Scientist: An aspartate sits on an exposed strand of this site, offering a partner both its backbone and its negative charge. It belongs to the prophage MuSo1 Cro/CI family transcriptional regulator from an unclassified Marinomonas.

The target is: MTLDSNSRDIAMYARGDSMEPTIYSGDSLVIDKTMSSVTSDGGIYVINYDGELFVQRVQKQFHGTVEITSDNKNYGDIVIPSSDLNTLRIIGRVVWSGHPMI

The starting binder, a nanobody, is: QVQLQESGGGLVQAGDSLRLSCAASGRTFSNYWMGWFRQAPGKEREFVAASRGAIKYADSVKGRFTISRNNAKNTVYLQMNSLKPEDTAVYYCVATTKKLGLGKFEPEDFDYWGQGTQVTVSS

The predicted pose of the binder on its target:
């Protein structure tokens, strides 16, 4: 697969089931690191939360609040107020996902 | 010696509201997760909500339950609105000093447990 070949895209593999059925463990992800600001429309991002990396759905809400949701309903959602945003860093936006057929 | 003391449980009708409180003693939890699990008869303990600044809710209670804290009193609250018979359970106050991530919160993640308070919602 050919992507924009600048140095700002990275590839990685998803781990865990928190984003099922959207992303399965072992899926390949392409991340655009230039997309490190969360929008009100939201998207799927690679984030660092309190020192650990995650792939989650992230949406900016009013008053600087950020909501982090798992597409797997068994995981629950997290709301981070603006006063606690120092625990959260956006690495980049997932712009493609897929898995090998074999 | 850390102790968690729940209060505010009781018998209510479906659609009613109830507020649980949990006071911690023996140490401060201001910057640590405090929250609630529940256990219905014959079922496993189920995560309900927790707060450390960031707030996490189980999907089954989001929009109906609100967690809040009074750090000066070392106390966590659970406001339960629009109660359903399915909410009937023993509610346990929980706390931990572990650094929990965004994964599922499981009972073994929490070091401290209260004795529980019964909430019964009749139809």

Numbering is sequential along each chain, not by an antibody scheme. How do the two meet?

Colleague: Every structure and outcome here is computed, and none is measured. The binder's CDR2 loop pairs backbone to backbone with that target aspartate, Asp77, and with Val79. In CDR3, binder Leu102 rests against the target's Tyr49, Phe54 and Ile78. This design is our first lead.

Scientist: Start with three binder mutations: glutamate in place of Arg52, glycine in place of Tyr57 and aspartate in place of Leu102. Do they damage binding?

Colleague: They do; predicted binding suffers, and the lead stays. The variant has no reliable docked position, so any explanation is inference. Glutamate would repel target Asp50, Arg52's salt-bridge partner, glycine could loosen the paired strand, and aspartate brings charge to a hydrophobic patch.

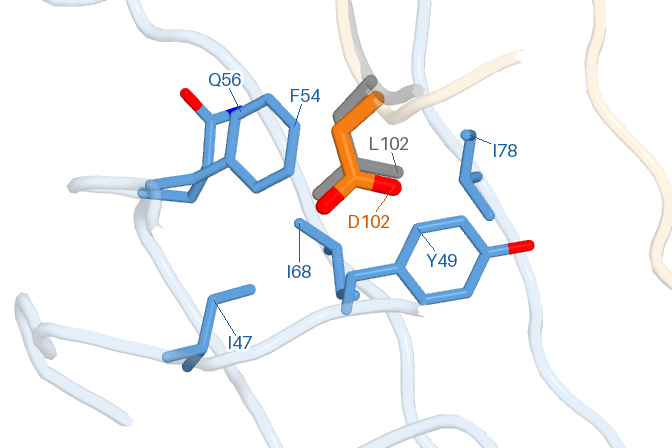
Aspartate (orange) in place of binder Leu102 (gray), laid onto the earlier pose, with target Tyr49, Phe54 and Ile78 in blue. Only one of the repeated predictions is pictured each time, with dashes for its possible hydrogen bonds; a bond that most other predictions lack is treated as absent in the text.

Scientist: Does a variant with leucine in place of Lys56, isoleucine in place of Tyr57 and arginine in place of Lys104 enhance binding?

Colleague: No, predicted binding is about the same, so it isn't kept. Leu56 still touches target Ile78 but lacks lysine's hydrogen bond to the Tyr75 backbone. Ile57 keeps the strand pairing, and Arg104 in CDR3 adds a salt bridge to target Asp17. Gains and losses may cancel.

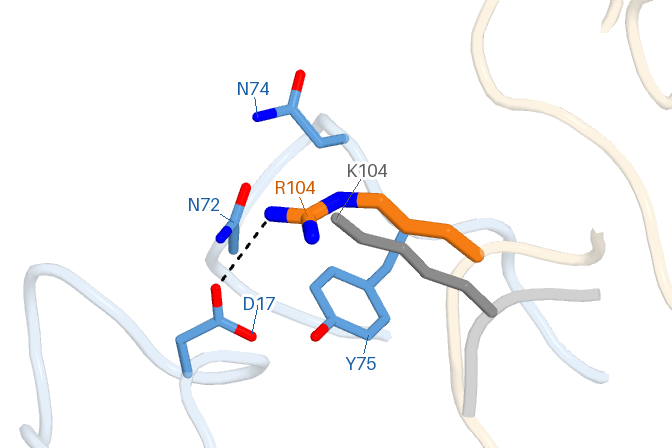
Arginine in place of binder Lys104, with target Asp17, Asn74 and Tyr75.

Scientist: Would a variant with serine in place of Ala54 bind less well than the current lead?

Colleague: No, it is expected to bind about as well, and alanine stays. The hydroxyl adds hydrogen bonds from CDR2 to target Tyr49 and Asp84, but these may only replace bonds to water.

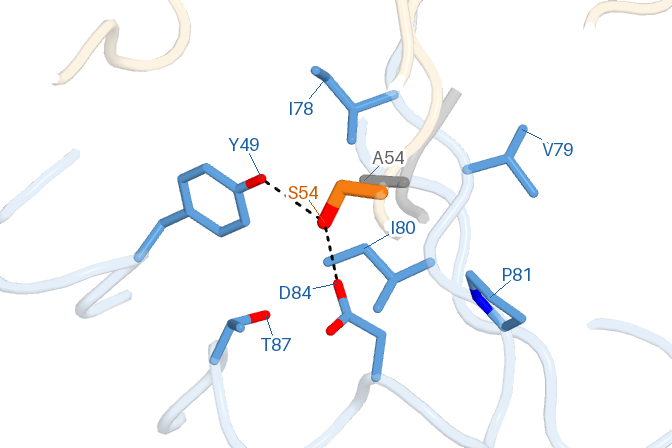
Serine in place of binder Ala54, with target Tyr49 and Asp84.

Scientist: Describe the change in affinity with phenylalanine in place of Trp33 and asparagine in place of Gly103.

Colleague: Predicted affinity falls, so the lead stands. Trp33 in CDR1 only grazes target Tyr49, as Gly103 in CDR3 does target Tyr75. The variant cannot be placed with confidence, and such faint contacts don't explain the loss.

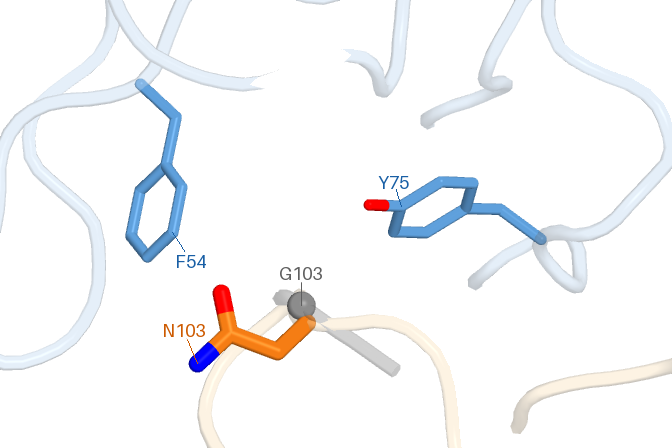
Asparagine in place of binder Gly103, with target Phe54 and Tyr75.

Scientist: What do proline in place of Ala54 and asparagine in place of Lys104 do to the strength of the complex?

Colleague: Nothing notable is predicted, and the lead is unchanged. Proline, which has no backbone NH, trades a hydrogen bond to target Asp84 for packing against Tyr49 and Asp84. Asn104 stays against target Tyr75 and bonds to the Asn74 backbone.

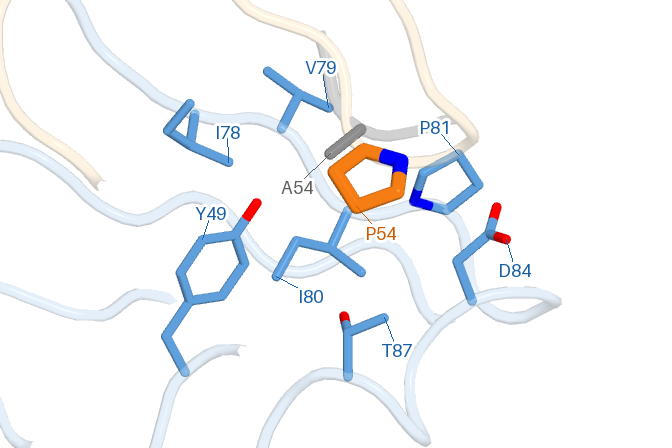
Proline in place of binder Ala54, with target Tyr49 and Asp84.

Scientist: I'm thinking about asparagine in place of Gly103 by itself. Worth it?

Colleague: Probably, yes. A gain in binding is predicted, and this becomes the current lead. Asn103 only brushes target Glu52, Phe54 and Tyr75, while binder Lys56 gains contact with target Gly76, which is a thin explanation. The earlier paired loss now seems due to Phe33, alone or in combination.

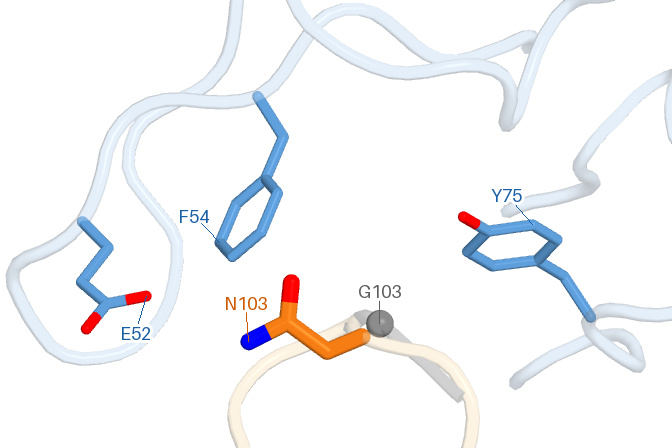
Asparagine in place of binder Gly103, with target Glu52, Phe54 and Tyr75.

Scientist: Assess whether serine in place of Ile55 and tryptophan in place of Tyr57 damage binding.

Colleague: They don't; predicted binding improves, and both carry forward. These CDR2 positions keep their backbone bonds to target Val79 and Asp77, and the larger tryptophan ring now lies against Val79. That hydrophobic contact may help, though the two mutations aren't separated.

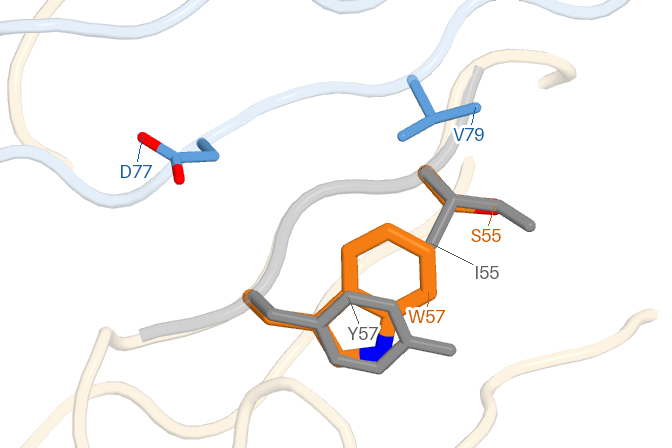
Tryptophan in place of binder Tyr57 and serine in place of Ile55, with target Asp77 and Val79.

Scientist: Do leucine in place of Lys56, glutamine in place of Asp59 and tryptophan in place of Phe105 enhance binding?

Colleague: Yes, the predicted gain is large, and all three join the current lead. In CDR2, Asp59 simply touched target Lys73. Gln59 keeps that contact and hydrogen-bonds to target Asp77 and the backbones of Ser70 and Tyr75. A neutral amide plausibly suits this spot better than a second acid beside Asp77.

In CDR3, Trp105 reaches target Gly76, where phenylalanine had no steady contact, and Leu102 and Asn103 both engage target Gln56. Of lysine's contacts, Leu56 retains only target Ile78, and binder Arg52 loses its salt bridge. With so much shifting, no single mutation earns the credit.

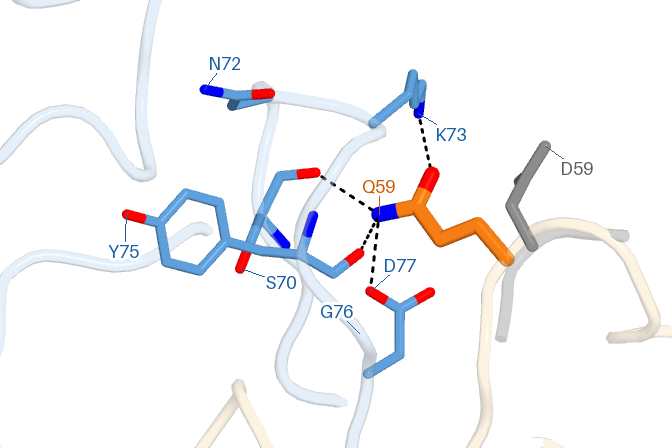
Glutamine in place of binder Asp59, with target Ser70, Lys73, Tyr75 and Asp77.

Scientist: Would a variant with tyrosine in place of Gln59 bind less well than the current lead?

Colleague: Yes, far less well in the prediction, so glutamine stays. No dependable pose emerges. The bulky ring probably cannot fit against the target loop or reproduce the amide's several hydrogen bonds.

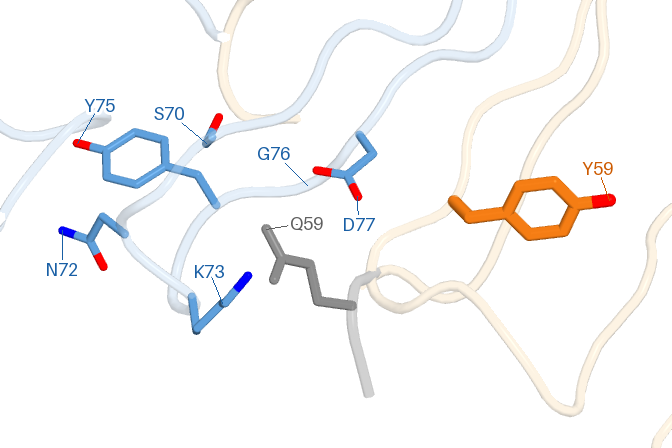
Tyrosine in place of binder Gln59, laid onto the earlier pose, with target Ser70, Tyr75 and Asp77.

Scientist: How does affinity change with tyrosine in place of Trp57, phenylalanine in place of Leu102 and glutamate in place of Pro107?

Colleague: Predicted affinity falls, and none is kept. Tyr57 preserves the strand pairing, and position 107 in CDR3 makes no steady contact either way. Phe102 keeps leucine's partners and adds target Ile47, but binder Asn103 loses its bond to target Gln56, among other shifts. The ring may displace its neighbours, so touching more residues need not mean a better fit.

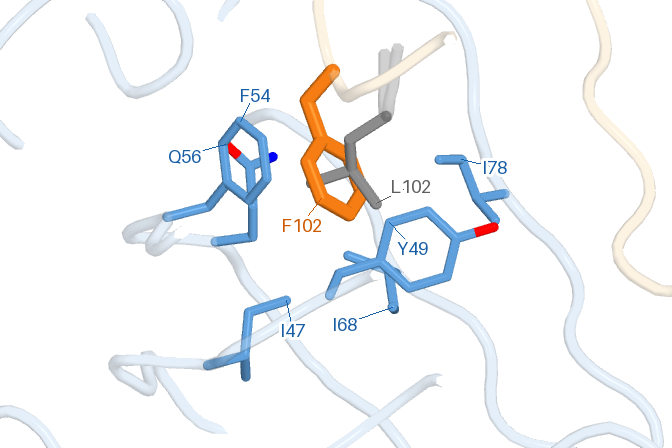
Phenylalanine in place of binder Leu102, with target Ile47, Tyr49, Phe54 and Gln56.

Scientist: What do glutamate in place of Leu56, aspartate in place of Gln59 and glycine in place of Asn103 do to the complex?

Colleague: They weaken the modelled complex greatly, and the lead holds. The variant has no trustworthy pose. In the current lead, Asn103 bonds to target Gln56, Ser70 and the Gly76 backbone, and glycine would forfeit the side-chain bonds. The two acids would sit beside the target's hydrophobic Ile78 and acidic Asp77. Any of these could contribute.

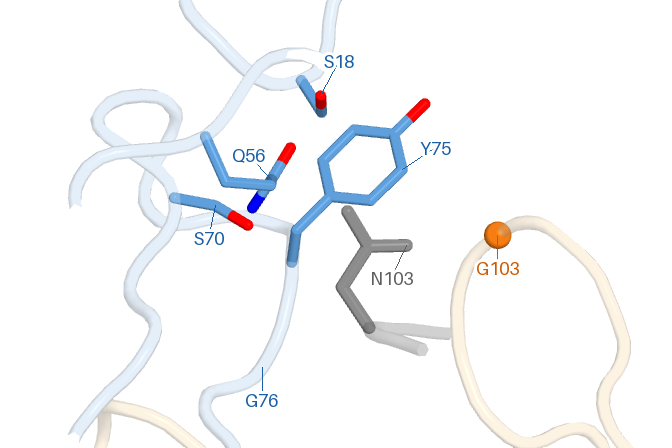
Glycine in place of binder Asn103, laid onto the earlier pose, with target Gln56, Ser70 and Gly76.

Scientist: How about glycine in place of Ser55 and arginine in place of Asn103? Worth it?

Colleague: Probably not; binding is predicted to fall sharply, so both are dropped. The variant's placement is uncertain. Arginine may be too long for asparagine's niche, and glycine may slacken the strand that pairs with target Val79.

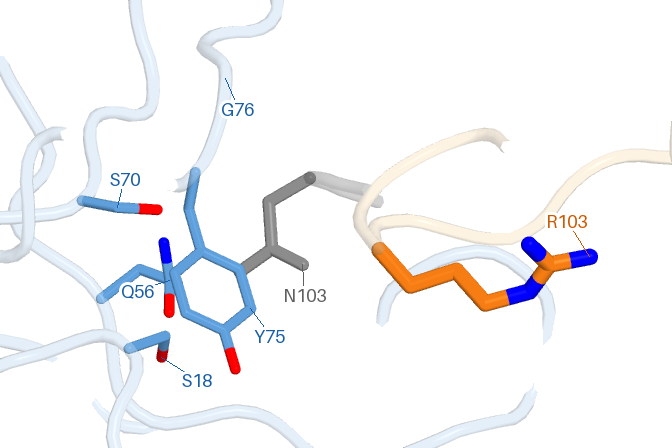
Arginine in place of binder Asn103, laid onto the earlier pose, with target Gln56, Ser70 and Tyr75.

Scientist: Assess whether leucine in place of Phe29 and proline in place of Ala54 damage binding.

Colleague: They don't; predicted binding improves, and both enter the current lead. Pro54 gives up the backbone bond to target Asp84 and nestles against Ile78, Pro81 and Asp84, while binder Lys99 gains a salt bridge with target Asp50. Position 29 in CDR1 has no steady contact before or after, but could act indirectly. The earlier proline variant made no difference, so the credit is uncertain.

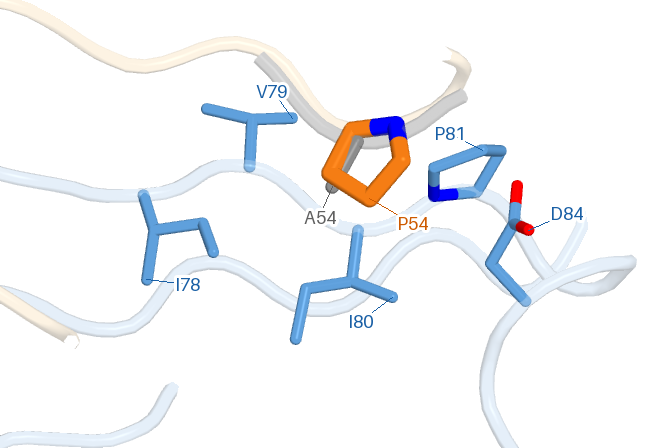
Proline in place of binder Ala54, with target Ile78, Pro81 and Asp84.

Scientist: Does a variant with alanine in place of Ser55 and lysine in place of Leu102 enhance binding?

Colleague: No, it greatly reduces predicted binding and is set aside. No convincing complex forms. Leu102 sits among target Tyr49, Phe54, Gln56, Ile68 and Ile78, a mostly hydrophobic pocket where burying a charge is probably costly. Alanine could in principle keep the backbone bond to target Val79, but its effect isn't isolated.

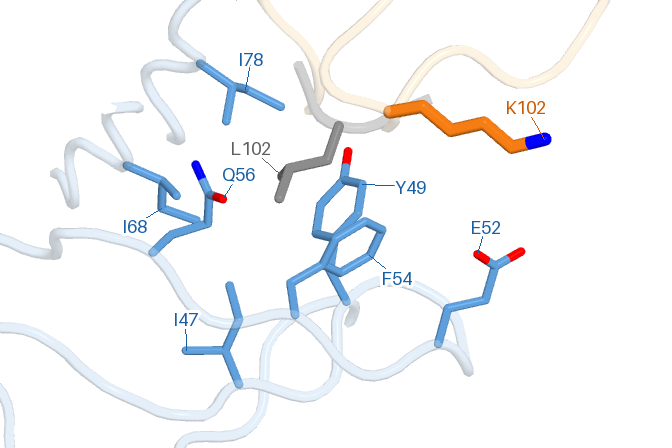
Lysine in place of binder Leu102, laid onto the earlier pose, with target Tyr49, Phe54, Ile68 and Ile78.

Scientist: With isoleucine in place of Trp57, aspartate in place of Gln59 and phenylalanine in place of Asn103, would the nanobody bind less well?

Colleague: Yes, it is expected to bind far less well, and the lead stays. Ile57 maintains the strand pairing, but Asp59 loses glutamine's hydrogen bonds and puts negative charge near target Asp77. Phe103 touches target Phe54 but makes none of asparagine's bonds. Losing both polar networks is the likely cause.

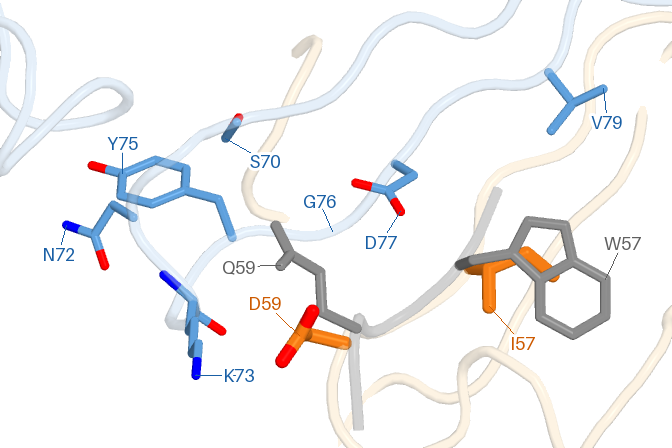
Aspartate in place of binder Gln59 and isoleucine in place of Trp57, with target Lys73, Asp77 and Val79.

Scientist: Describe the change in affinity with isoleucine in place of Ser55 and serine in place of Leu102.

Colleague: Predicted affinity falls steeply, and neither is kept. Ile55 still pairs with target Val79. Ser102 touches target Phe54 and bonds to Gln56, but no longer reaches Tyr49, Ile68 or Ile78, and binder Pro54 and Gln59 lose contacts too. An underfilled pocket is a plausible reason.

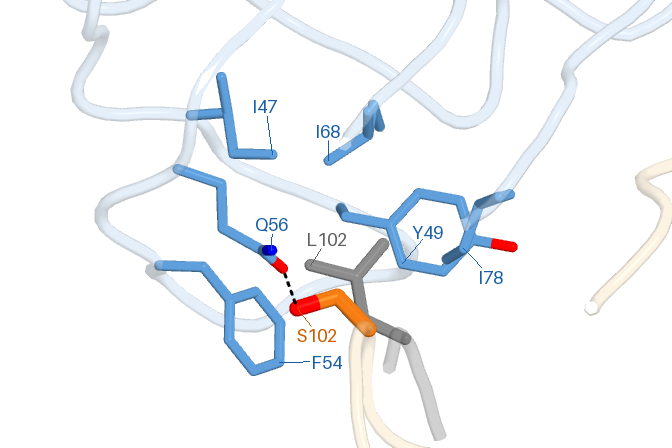
Serine in place of binder Leu102, with target Tyr49, Phe54, Gln56 and Ile78.

Scientist: Which design comes out best overall?

Colleague: The current lead, which adds Leu29, Pro54, Ser55, Leu56, Trp57, Gln59, Asn103 and Trp105 to the starting design. It is predicted to bind far better than the start, with a confidently modelled interface.

Its sequence is: QVQLQESGGGLVQAGDSLRLSCAASGRTLSNYWMGWFRQAPGKEREFVAASRGPSLWAQSVKGRFTISRNNAKNTVYLQMNSLKPEDTAVYYCVATTKKLGLNKWEPEDFDYWGQGTQVTVSS

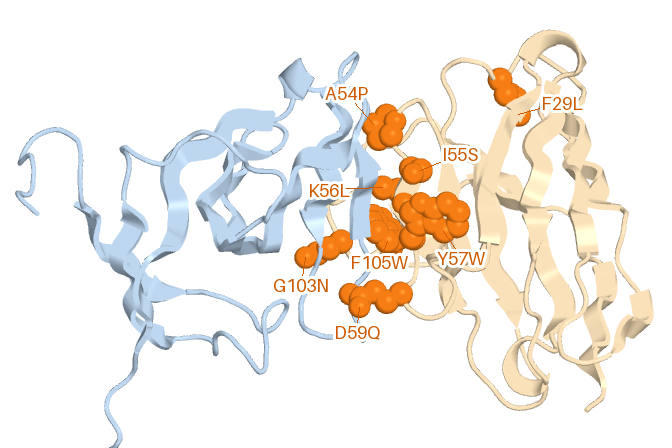
The whole final complex, with the target pale blue, the binder pale orange and side chains that differ from the start as orange spheres.

Scientist: So what does this target want from a binder?

Colleague: The predictions favor a CDR2 strand whose positions 55 and 57 pair with the backbone of target Val79 and Asp77. Several side chains preserve that pairing, and the best design uses serine and tryptophan, with Pro54 and Leu56 covering target Ile78. They favor leucine at binder position 102 to fill the hydrophobic pocket. They also favor two neutral amides: Gln59 for target Asp77 and the loop before it, and Asn103 for target Gln56 and Ser70. Around these, binder Lys62 forms salt bridges with target Glu67 and Asp77, as Lys99 does with target Asp50.

The clearest thing to avoid in the binder is tyrosine at 59. From combined mutations only, the predictions also disfavor aspartate at 59, glycine in the paired strand, charged, small polar or aromatic residues at 102, and glycine or bulky side chains at 103.